# A nanobody against an NmrA-like domain-containing protein

The target, an NmrA-like domain-containing protein from Wallemia ichthyophaga (possibly a single domain of it): MQAHLKTEAYLAELAQSGKILYTAIREGLYNESYPLYLSGYNIQNPADEVKIPHDGGGKGVAWASIDNLGEATAKLVAKVAGGDKSWDDRVTNNMILLSGPKSYTLADTLAIISRKVGKDIKIKQVSVEEFSSQPHLLKAMEFYSRNDDDPVAGAKDWTKRWANAYDAIQRGETTVTSNALEELLEKKPISFEETIMNI

The starting nanobody, 121 residues long: QVQLVESGGGSVQAGGSLRLSCAASGVTFPIHLMGWFRQAPGKQREFVAAIFVPRGKTYYADSVKGRFTITRDNAKNTMYLQMDSLKPEDTAVYYCNAVIRDSEGYLIMYWGQGTQVTVSS

The site combines two helical stretches of the target, Gln2 to Leu11 and Ile66 to Gly82, with a strand running from Thr23 to Glu27. The binder's CDR2 and framework lie against the longer stretch, while CDR3 follows the strand and reaches the N-terminal helix. Numbering is sequential along each chain and follows no antibody scheme. Every structure and every effect on binding here is computed, not measured.

## CDR2 and CDR3 across the site

The first step is F52H. In the starting design, our running best for now, CDR2's Phe52 rests against the target's Ile66 and Gly70. Carrying F52H, the nanobody is probably a much weaker binder. His52 keeps Gly70 but loses Ile66. Glycine leaves a helix backbone exposed, and a smaller, more polar ring may cover that patch poorly.

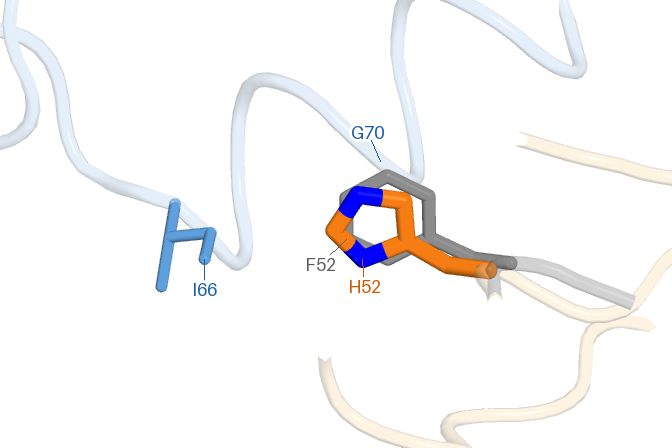
F52H, with the old side chain in gray, the new one in orange and the target's Ile66 and Gly70 in blue. The close-ups each come from a single predicted structure, whose polar contacts are dashed; the text goes by what most predictions agree on, which may be fewer bonds.

Next come P54G, Y106M and L107S together. The binder's Pro54 grazes target Ile66. Its Tyr106 lies against the target's His4, Glu8, Arg26 and Met95, hydrogen bonding to Glu8, and its Leu107 pairs backbones with Ile25 while touching Ile25 and Glu27. Relative to the running best, predicted binding deteriorates sharply. The variant cannot be placed reliably on the target, so there are no new contacts to read and no single substitution to blame.

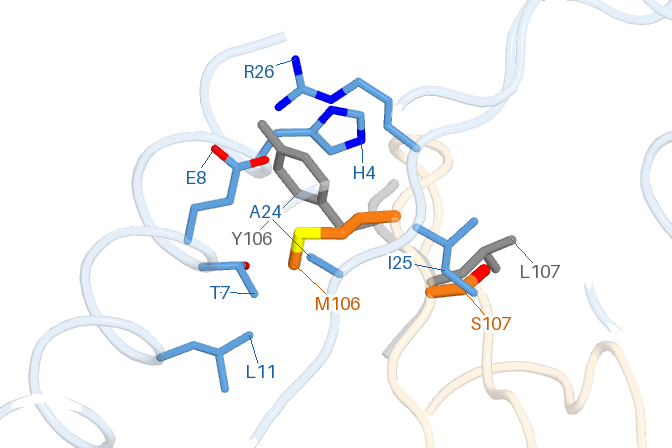
Y106M and L107S near target residues including His4, Glu8, Ile25 and Arg26.

Y59I changes a CDR2 tyrosine that covers the target's Gly70, Glu71 and Ala74 and hydrogen bonds to the Glu71 backbone. Adding it should make binding weaker. Ile59 only skims those residues, and the binder's Phe47 loses target Ala78. A short, branched side chain presumably lacks the reach, and it has no hydroxyl to offer.

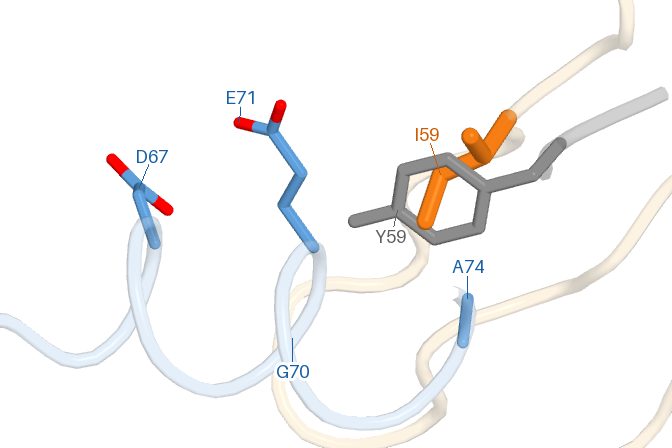
Y59I beside the target's Gly70, Glu71 and Ala74.

R55Y replaces the CDR2 arginine that forms a salt bridge with target Asp67. Set against the running best, this variant is predicted to bind far more weakly. Tyr55 leans on target Ile66 instead, which suggests that nonpolar contact there is a poor exchange for a polar partner to Asp67.

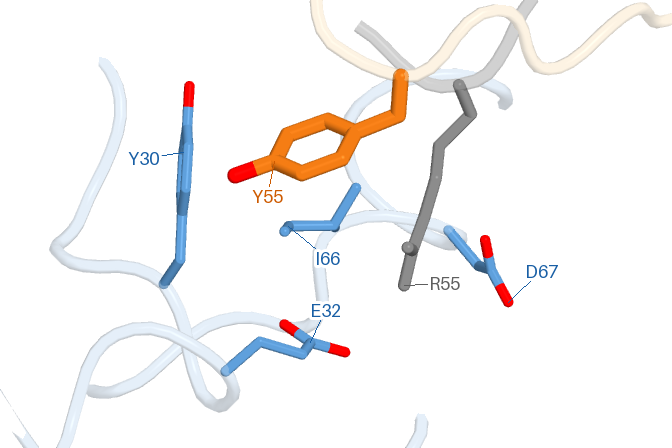
R55Y with the target's Tyr30, Glu32, Ile66 and Asp67.

The following step combines A50G, N97D and E104P. The binder's Ala50 and Asn97 lightly touch target Ala74 and Val77, respectively, while its Glu104 sits on Ala3 and Thr7, hydrogen bonding to the threonine's side chain and backbone. The prediction flags a large loss of affinity.

Gly50 and Pro104 hold no lasting contact, while Asp97 settles against Val77. CDR3 gains contacts elsewhere, including a backbone hydrogen bond from its Gly105 to target Glu27, but the binder's Phe47 and Tyr59 lose contacts on the long helix. Proline may reshape the loop, though its effect cannot be separated from the others.

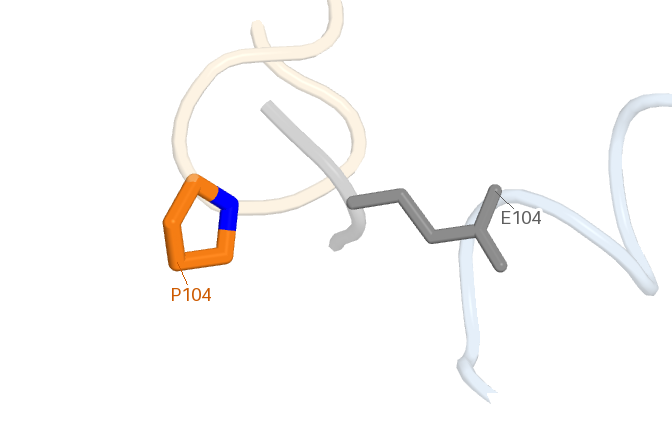
E104P, with the old binder laid onto the new pose and no target residue near enough to draw.

Y59K returns to the binder tyrosine spanning target Gly70, Glu71 and Ala74. This variant is modelled as strongly affinity-lowering. Lys59 retains only Glu71, and binder Phe47 again leaves Ala78, although the binder's Lys57 gains a salt bridge to Asp67. Taken with the isoleucine result, this suggests that the surface prefers a flat ring with a hydrogen-bonding tip.

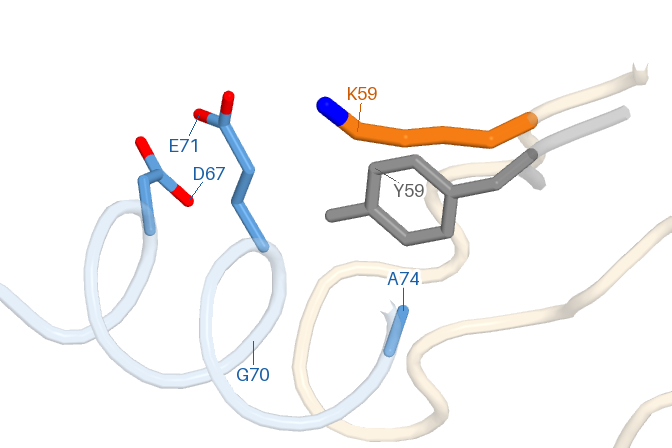
Y59K beside the target's Asp67, Gly70, Glu71 and Ala74.

## The N-terminal helix and the middle of the long helix

Y106D alters the CDR3 tyrosine lodged among the target's His4, Glu8, Arg26 and Met95. With it, the nanobody probably binds far more weakly than the running best. Asp106 hydrogen bonds to His4 and forms a salt bridge with Arg26, but it loses Met95 and brings a negative charge close to Glu8. Repulsion and lost aromatic packing likely outweigh the new polar contacts.

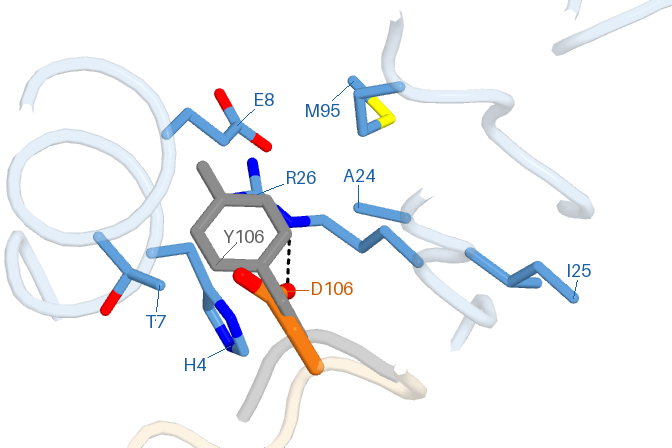
Y106D among target residues including His4, Glu8, Arg26 and Met95.

L33F, A50W and N97S all face the long helix. CDR1's Leu33 lies on target Thr73 and Ala74, while the binder's Ala50 and Asn97 just reach Ala74 and Val77. Computed binding falls well below that of the running best. Phe33 shifts to Gly70 and Thr73, Trp50 covers Ala74 and Val77, and Ser97 has no stable partner. The binder's Met109 also loses target Thr23. Two added rings may crowd this face, but neither is tested alone.

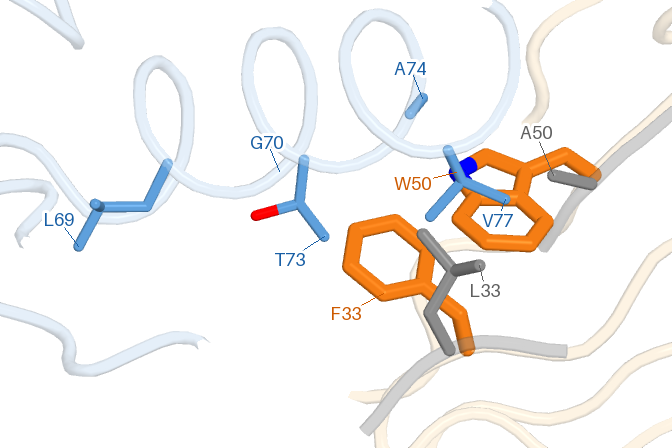
L33F and A50W against the target's Gly70, Thr73, Ala74 and Val77.

Another step joins L33I, R55I and E104G, changing the binder's leucine on Thr73 and Ala74, its arginine paired with Asp67 and its glutamate bonded to Thr7. Together they should make binding much weaker. Ile33 keeps only Thr73, Ile55 touches Ile66 and Asp67 without a polar bond, and Gly104 scarcely meets the N-terminal helix. Any of these losses could contribute.

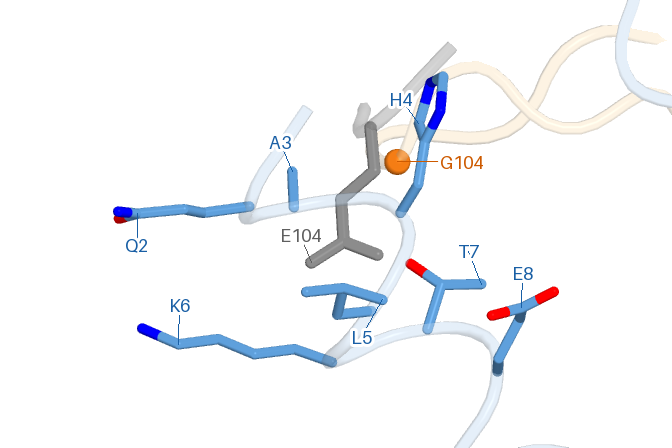
E104G beside target residues including Ala3, His4 and Thr7.

N97D, R101L and E104Y all fall in CDR3. Asn97 brushes target Val77, Arg101 forms a salt bridge with target Glu27, and Glu104 holds Ala3 and Thr7. Side by side, variant and running best are predicted to bind about equally, and the substitutions are not kept.

Asp97 remains marginal, Leu101 has no persistent contact, and Tyr104 covers Ala3 and Thr7 without the hydrogen bonds. Unless opposing effects cancel, those bonds and the salt bridge seem dispensable. Covering the helix may matter more at position 104, since neither proline nor glycine manages it.

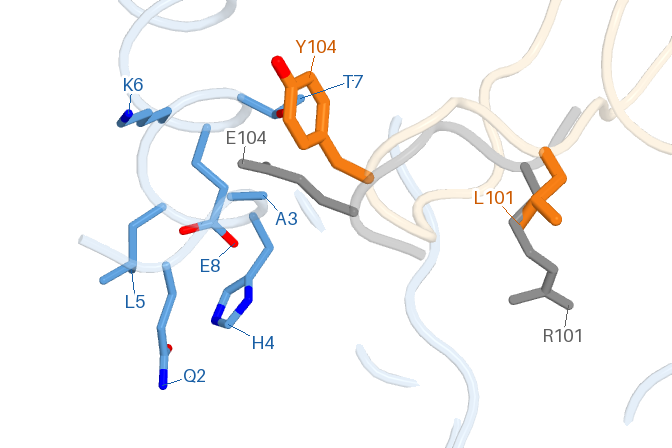
E104Y and R101L, with the target's Gln2 through Glu8.

L33I now appears alone, replacing the binder leucine over target Thr73 and Ala74. The calculation points to a large drop in affinity. Ile33 touches both residues, while the binder's Tyr59 loses Gly70 and its Tyr106 gains a hydrogen bond to His4. These contacts do not explain so large an effect, though branching nearer the backbone might disturb a close fit.

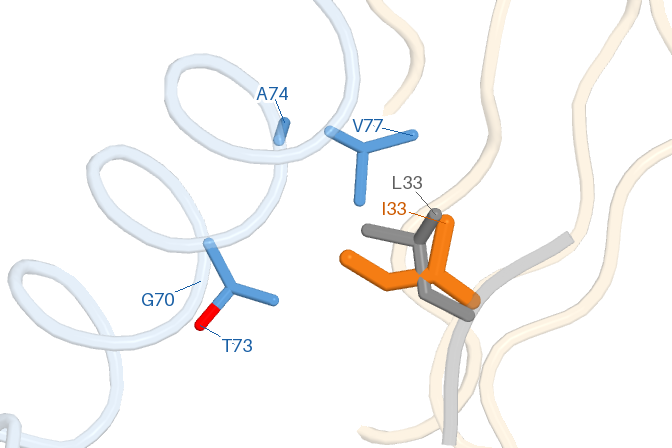
L33I facing the target's Gly70, Thr73, Ala74 and Val77.

## The strand edge and the start of the long helix

L33I is then combined with L107P and I108H. Besides Leu33 on the helix, this changes the binder's Leu107, whose backbone pairs with target Ile25, and its Ile108, which rests on Ala24. The variant is predicted to be strongly affinity-lowering, and no dependable bound arrangement emerges. Proline lacks an amide hydrogen and could break the strand pairing, but L33I is already costly alone, so the proline's share is uncertain.

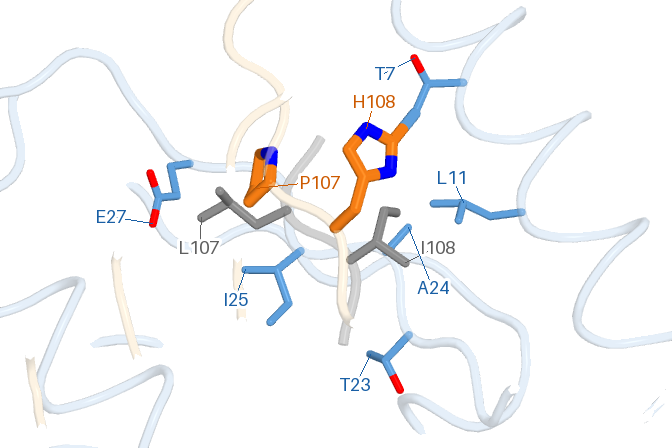
L107P and I108H near the target's Thr23, Ala24, Ile25 and Glu27.

R55N revisits the binder arginine paired with target Asp67. Carrying it, the nanobody is probably a stronger binder, and it becomes the running best. Asn55 hydrogen bonds to Asp67 and lies against Ile66. Nearby, the binder's Pro54 now meets target Tyr30 and Ile66, and its Phe52 trades Ile66 for Leu69. A short amide may let CDR2 sit closer while still giving Asp67 the polar bond that tyrosine and isoleucine do not make.

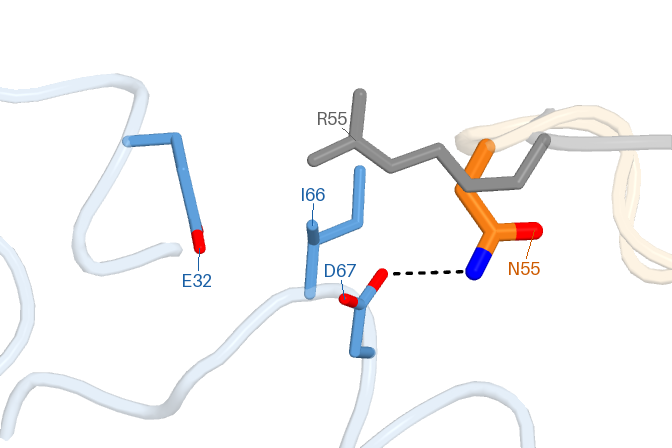
R55N beside the target's Glu32, Ile66 and Asp67.

On that background, M109Y changes a CDR3 methionine that reaches the target's Thr23 and Ile25 on the strand and Leu76, Val77 and Val80 on the helix. Adding it should weaken binding. Tyr109 retains only Thr23 and Val80, and the binder's Phe47 and Tyr59 both lose helix contacts. Flexible methionine plausibly fits between strand and helix in a way that a rigid ring cannot.

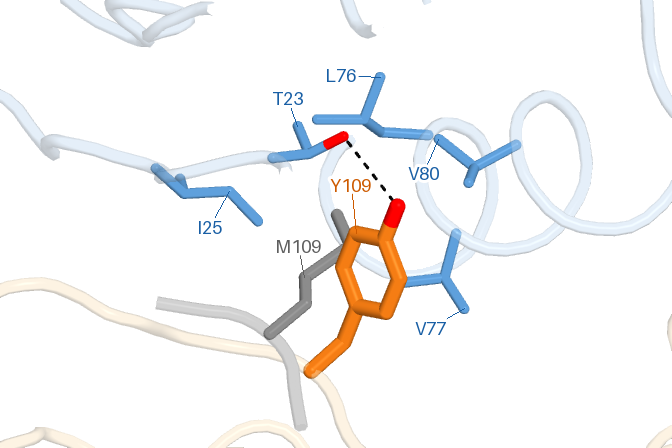
M109Y among the target's Thr23, Ile25, Leu76, Val77 and Val80.

F52W, D102N and I108L are also made on the R55N design, where binder Phe52 lies on target Leu69 and Gly70, Asp102 grazes Thr7, and Ile108 rests on Ala24. Compared with the running best, this variant is expected to bind more tightly, and all three substitutions are kept.

Trp52 spreads over the target's Glu27, Leu69, Gly70 and Thr73 and hydrogen bonds to the Ile66 backbone. Asn102 and Leu108 make much the same contacts as their predecessors. The binder's Val99 gains Thr73, while its His32 loses Glu27 and its Phe47 loses Ala78. The broad indole is a plausible contributor, consistent with histidine's poor showing, but no variant isolates it.

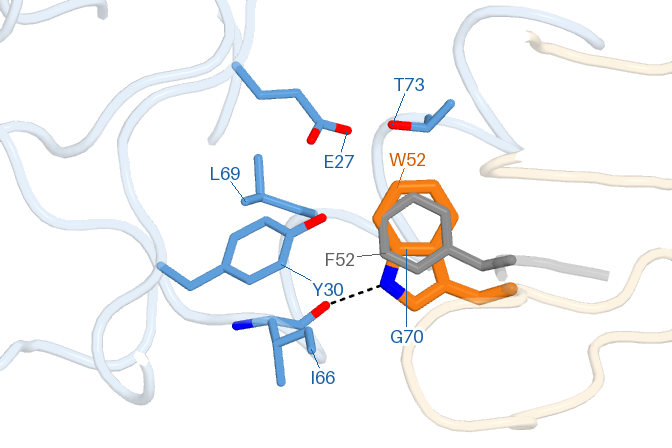
F52W with the target's Glu27, Ile66, Leu69, Gly70 and Thr73.

## The interface as a whole

The best design overall carries F52W, R55N, D102N and I108L. It is predicted to bind better than the start, with a confidently modelled interface.

Its sequence: QVQLVESGGGSVQAGGSLRLSCAASGVTFPIHLMGWFRQAPGKQREFVAAIWVPNGKTYYADSVKGRFTITRDNAKNTMYLQMDSLKPEDTAVYYCNAVIRNSEGYLLMYWGQGTQVTVSS

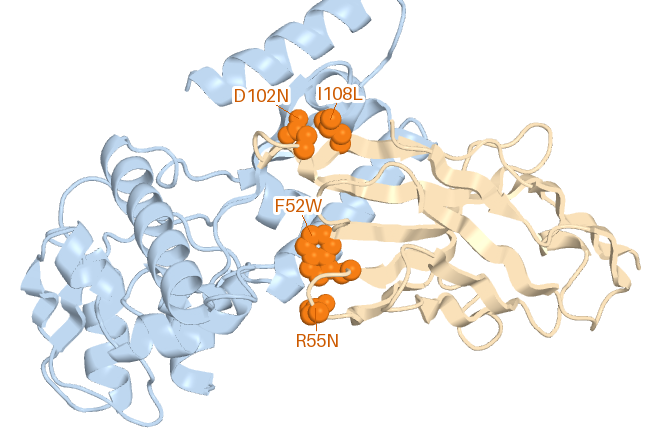
The final complex, with the target in pale blue, the binder in pale orange and the side chains that differ from the start as orange spheres.

Along the target's long helix, the predictions favor a large aromatic at binder position 52 over Gly70, a compact hydrogen-bonding residue at 55 for Asp67, tyrosine at 59 and leucine at 33. The framework's Phe37 and Trp111 cover target Val77 and Ala81, though neither is varied.

In CDR3, they favor tyrosine at 106 between the target's N-terminal helix and strand, and a flexible hydrophobic side chain at 109. Leu107's backbone pairing with target Ile25 looks worth preserving, as does a side chain at 104 large enough to cover Ala3 and Thr7, although both inferences rest on combined substitutions.

The predictions disfavor isoleucine at binder position 33, a smaller polar ring at 52, losing the ring at 59, tyrosine at 55 or 109, and a negative charge at 106 beside target Glu8. Proline in CDR3 and extra bulk at 33 and 50 are suspect, on less direct evidence. Overall, close packing and well-placed hydrogen bonds appear to count for more on this surface than salt bridges.